Mutating a minibinder against an Immunity protein 30 domain-containing protein

The target, an Immunity protein 30 domain-containing protein: MITFRKLIGDINKNQESDQQSPLEVWFESVLDVPIDSLAVEDLCRAIRQKVCIEQLMPRVLAVLTEDPLAGEYYDGELIASLSTLGNGDLKNSKDVFFEIKKIINKIDTSDLDSELKSDVLKISK

The starting minibinder, 91 residues long: MTKEEVKKLIKEAKEKFGKVEYSEIKLEGITKKEVALKGFDYLLEMIDKVDSEEGIKMAIGEMLELLFYARNNDKNFERLLEFLDELKEVV

The site is largely helical, and the binder meets it mainly through helix 3. Binder M58 and E62 lie against target L23, E65 forms salt bridges with target R45 and R48, and F68 rests beside target A80. Binder R71 pairs with target D119, while D85 and K88 on helix 4 reach target K50 and Q49.

All structures and binding outcomes here come from computation rather than measurement. Each step mutates the template, meaning the best design so far, and is compared with it.

Q: Should F68N go into the affinity-maturation round?

A: No; it is predicted to undermine binding. Binder F68, on helix 3, nestles against target R48, A80, S81 and T84. With asparagine there, the binder cannot be placed reliably on the target, probably because a small polar amide cannot replace the ring's broad nonpolar surface.

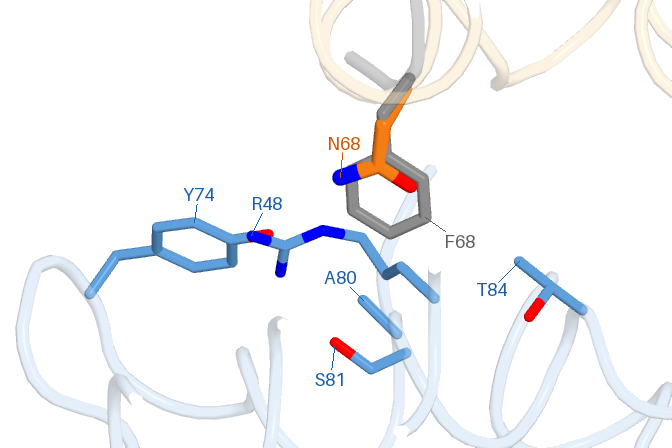
F68N is overlaid on the template's pose, with the old side chain gray, the new one orange and target R48, Y74, A80, S81 and T84 blue. Dashes in these pictures mark polar contacts in a single prediction; some don't hold up in repeat predictions, and the text doesn't count them.

Q: How does E54F change binding?

A: It boosts predicted binding and joins the template. The glutamate on binder helix 3 only grazes target N14, whereas phenylalanine settles against target I11 and F27. The gain plausibly comes from covering a hydrophobic patch that suits a charged side chain poorly.

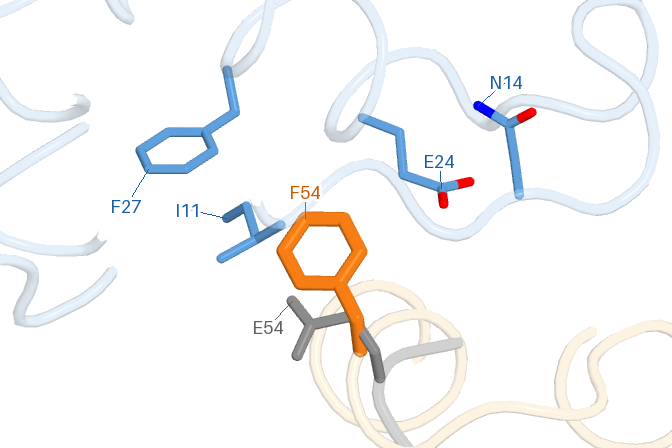
E54F is shown with target I11, N14, E24 and F27.

Q: Is the F68Y variant worse at binding than the template?

A: Yes, it is predicted to be far worse. Tyrosine still leans on target R48, A80 and T84 and adds hydrogen bonds to the backbone of target A80 and S81, while binder M46 gains contact with target S21. These contacts do not explain the loss. Perhaps burying the hydroxyl costs more than its bonds repay.

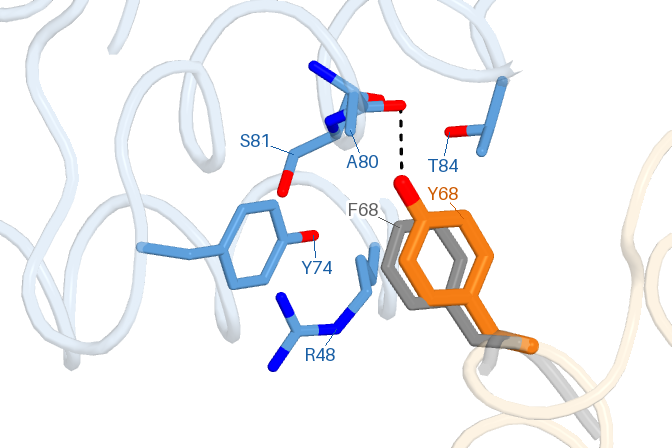
F68Y is shown among target R48, Y74, A80, S81 and T84.

Q: Should S52D and G61L go forward together?

A: No; they are expected to undermine binding severely, and no dependable bound arrangement emerges. Binder S52 is a loop residue without lasting target contact, but the backbone of G61, on helix 3, hydrogen-bonds to target Q49. Leucine may crowd that close approach, although the two mutations' effects cannot be separated.

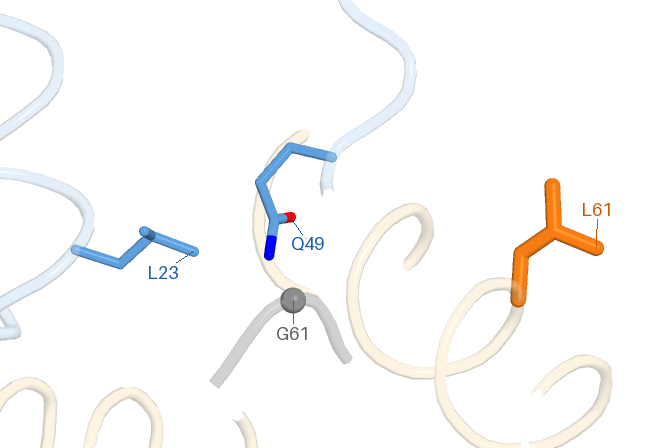
G61L is overlaid on the template's pose beside target L23 and Q49.

Q: What do N72R and K88H do to binding?

A: They sharply erode predicted binding and leave the binder's placement uncertain. In the template, loop residue N72 rests on target E115, and K88 hydrogen-bonds to the side chain and backbone of target Q49. Histidine may lack lysine's reach, or arginine may be too bulky for the loop.

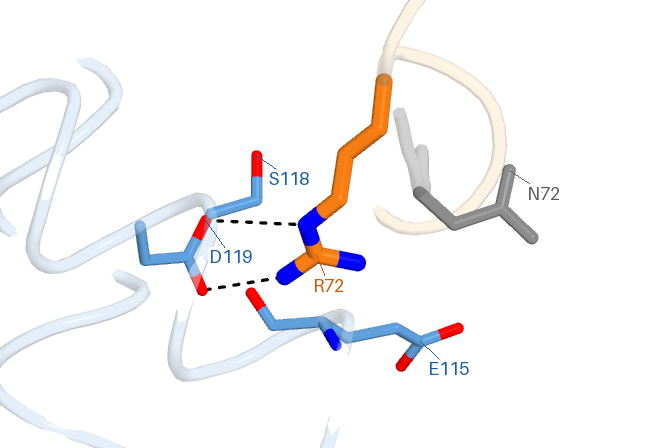
N72R is shown near target E115, S118 and D119.

Q: Does the Y69E variant bind worse than the template?

A: No, it is predicted to bind better and becomes the template. The tyrosine on binder helix 3 only brushes target R48 and E77. Glutamate lies against target Y74 and hydrogen-bonds to it, while binder N72 gains a hydrogen bond to target D119. These gains may outweigh placing a negative charge near target E115.

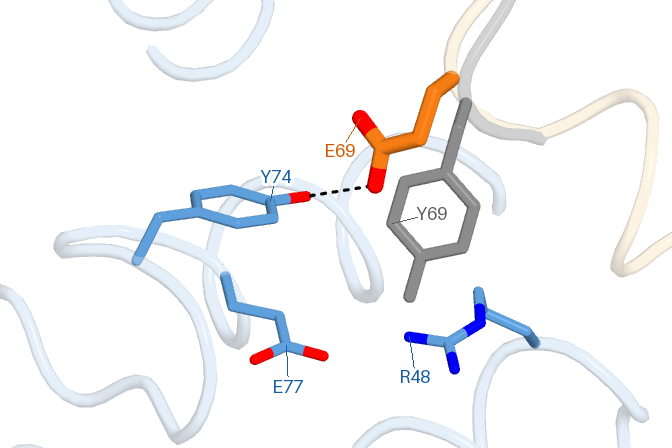
Y69E is shown with target R48, Y74 and E77.

Q: With E69 in place, should F68Y go into affinity maturation?

A: No; it again undermines modelled binding. Tyrosine bonds to the backbone of target A80 and S81 as before, but binder E69 loses its hold on target Y74, and binder N72 its bond to target D119. In both backgrounds, this spot appears to prefer a ring without a hydroxyl.

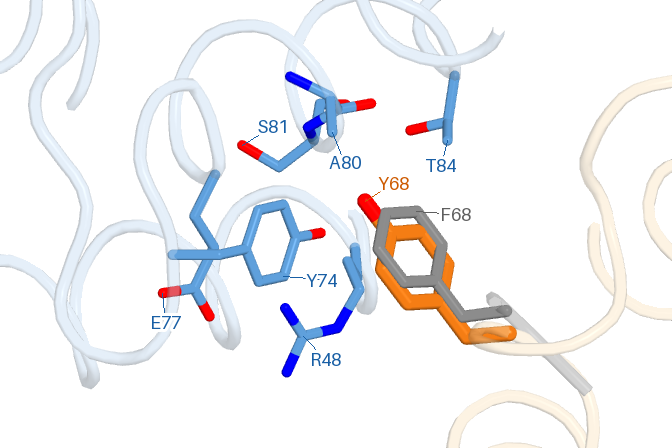
F68Y is shown with target R48, Y74, E77, A80, S81 and T84.

Q: How do L64I and L80I together change binding?

A: They boost computed binding, and both are kept. Binder residue 64, on helix 3, skims target Q49 before and R48 and Q49 after, while residue 80, on helix 4, has no stable target contact either way. Binder R71 gains packing and a salt bridge with target E115, and the backbone of binder N72 bonds to that glutamate too.

The contacts with target Y74 and D119 that arrived with Y69E disappear, so they seem dispensable. Isoleucine branches closer to the backbone than leucine and may shift how the helices sit, but neither mutation can take the credit alone.

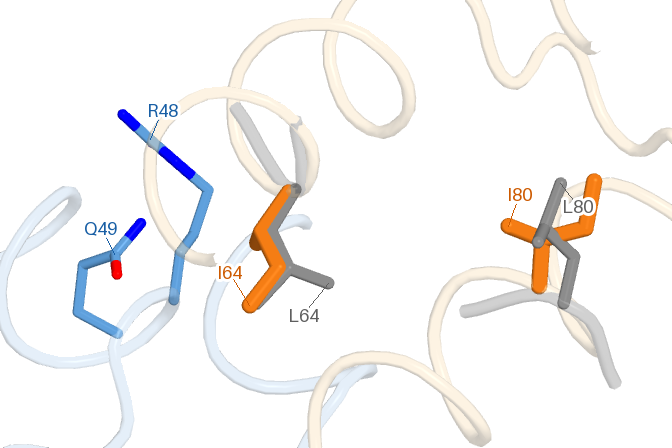
L64I and L80I are shown with target R48 and Q49.

Q: Is the E28D variant a weaker binder than the template?

A: No, it is predicted to be about equivalent, and the template stands. This binder loop residue gets shorter but keeps its charge, and neither version consistently reaches the target.

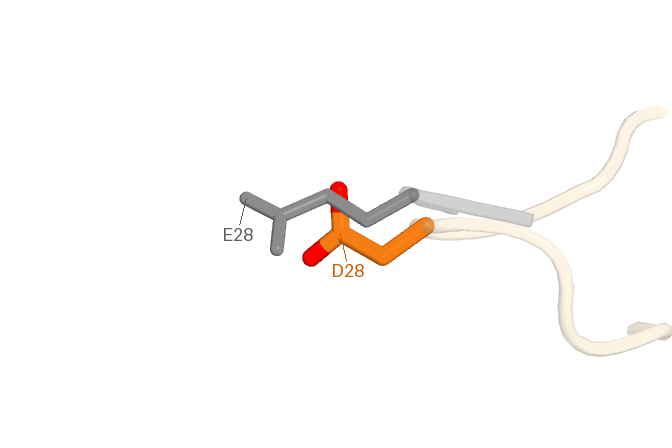
E28D is shown with no target residue close enough to draw.

Q: Do K49A and E62A belong in the affinity-maturation round?

A: No; the pair is expected to weaken binding. Binder E62, on helix 3, fits against target S21, P22 and L23, hydrogen-bonding to S21 and the L23 backbone. Alanine keeps only a faint touch on L23. On helix 2, K49A similarly loosens contact with target Q19. The lost hydrogen bonds are a likely cause, though either mutation could contribute.

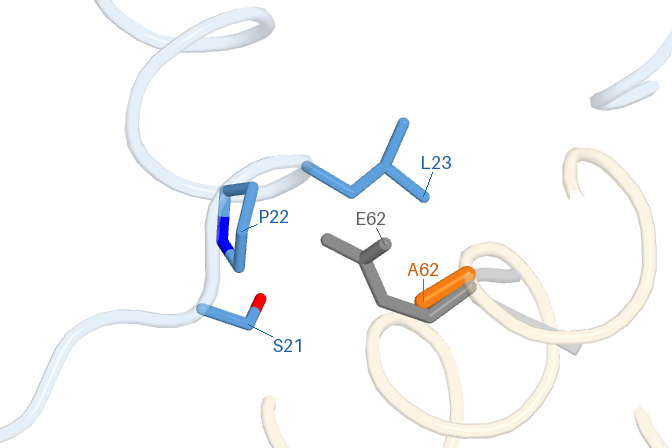
E62A is shown beside target S21, P22 and L23.

Q: What happens to binding with G61M and D85K?

A: Predicted binding falls steeply. Binder M61 keeps the backbone bond to target Q49 and adds packing there, but binder E62 loses its hydrogen bonds to target S21 and L23. On helix 4, K85 bonds to target T84 but gives up the salt bridge with target K50. Bulk at 61 may displace helix 3, and a positive charge beside K50 may add to the cost.

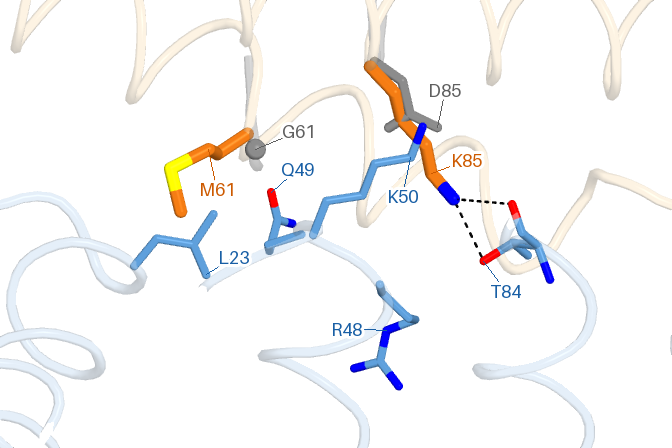
G61M and D85K are shown with target L23, R48, Q49, K50 and T84.

Q: Is the A36V variant worse at binding the target?

A: No, its computed binding is about the same, so the template keeps A36. Neither alanine nor the larger valine makes sustained target contact from this position on binder helix 2.

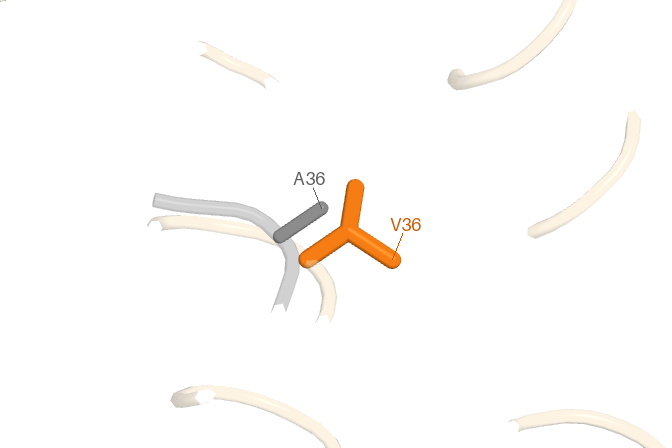
A36V is shown with no target residue within drawing range.

Q: Should L27F and V90A be carried forward?

A: Yes; together they are predicted to boost binding, and both enter the template. Neither binder position, 27 in a loop or 90 on helix 4, steadily touches the target before or after. Packing against target E115 passes from binder R71 to N72, which hardly explains the gain. An indirect effect through the binder's fold is possible.

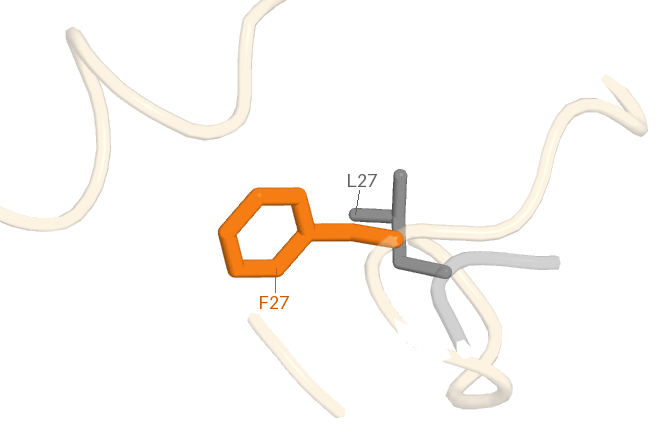
The binder's L27F is shown without target residues, none being near enough.

Q: Briefly, how do R71K and N73D affect binding?

A: They erode modelled binding. Binder R71, on helix 3, forms salt bridges with target E115 and D119. Lysine keeps only the D119 bridge, though it picks up target A80, S83 and T84. In the binder's loop, N73 rests on target E115 and hydrogen-bonds to S118, whereas aspartate gives up both and brings a like charge near E115. Binder N72 also loses its backbone bond there, so the pair seems to dismantle the network around this glutamate.

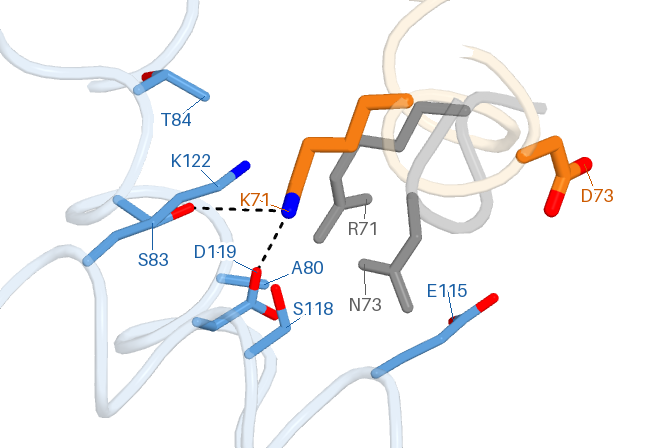
R71K and N73D are shown with target A80, S83, T84, E115, S118, D119 and K122.

Q: Does F54Y leave binding worse than the template's?

A: No, the prediction is about level, and F54 stays. Both rings lie against target I11 and E24, with tyrosine exchanging target F27 for K13. Binder position 54 apparently accommodates a hydroxyl more easily than position 68.

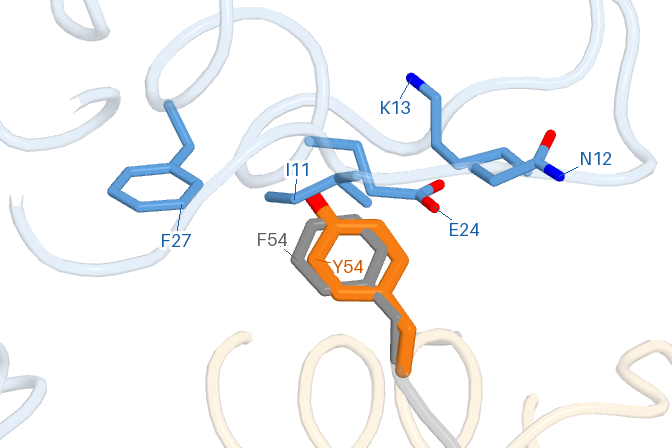
F54Y is shown with target I11, N12, K13, E24 and F27.

Q: Should I80L and D85E go into affinity maturation?

A: No; they are expected to undermine binding. On binder helix 4, E85 preserves the packing and salt bridge with target K50, and residue 80 still has no regular target contact. Binder E62 even gains contact with target P22, so the contacts leave the loss unexplained. Undoing L80I may matter, but so may the longer acid at 85.

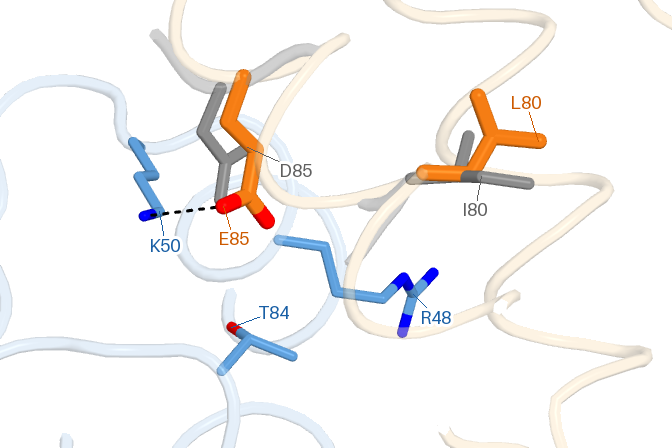
I80L and D85E are shown with target R48, K50 and T84.

The best design overall carries L27F, E54F, L64I, Y69E, L80I and V90A. It is predicted to bind far better than the start, with a confidently modelled interface.

Its sequence: MTKEEVKKLIKEAKEKFGKVEYSEIKFEGITKKEVALKGFDYLLEMIDKVDSEFGIKMAIGEMIELLFEARNNDKNFERILEFLDELKEAV

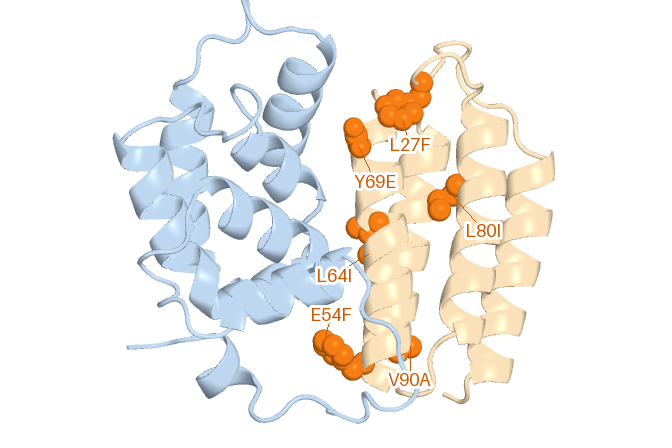
The final complex is shown with the target pale blue, the binder pale orange and the side chains that differ from the start as orange spheres.

For this target, the predictions favor a binder helix that combines nonpolar anchors with well-placed charges. Binder position 54 suits an aromatic ring near target I11, and 68 suits phenylalanine against target R48, A80, S81 and T84. Between them, the favored design keeps glycine at 61 beside target Q49, and glutamate at 62 for target S21 and the L23 backbone. Binder M58 covers target L23 and E24, and E65 pairs with target R45 and R48, though neither is tested by mutation.

Further along the binder, glutamate is preferred to tyrosine at 69. Arginine at 71 and neutral asparagines at 72 and 73 complement the target's acidic patch at E115 and D119, while D85 and K88 hold target K50 and Q49. Positions without direct contact also deserve attention, as L27F with V90A shows.

The predictions argue most directly against asparagine or tyrosine at binder position 68. On the less certain evidence of paired mutations, they also discourage bulk at 61, alanine at 62, an acid at 73, a positive charge at 85, and replacing R71, N72 or K88.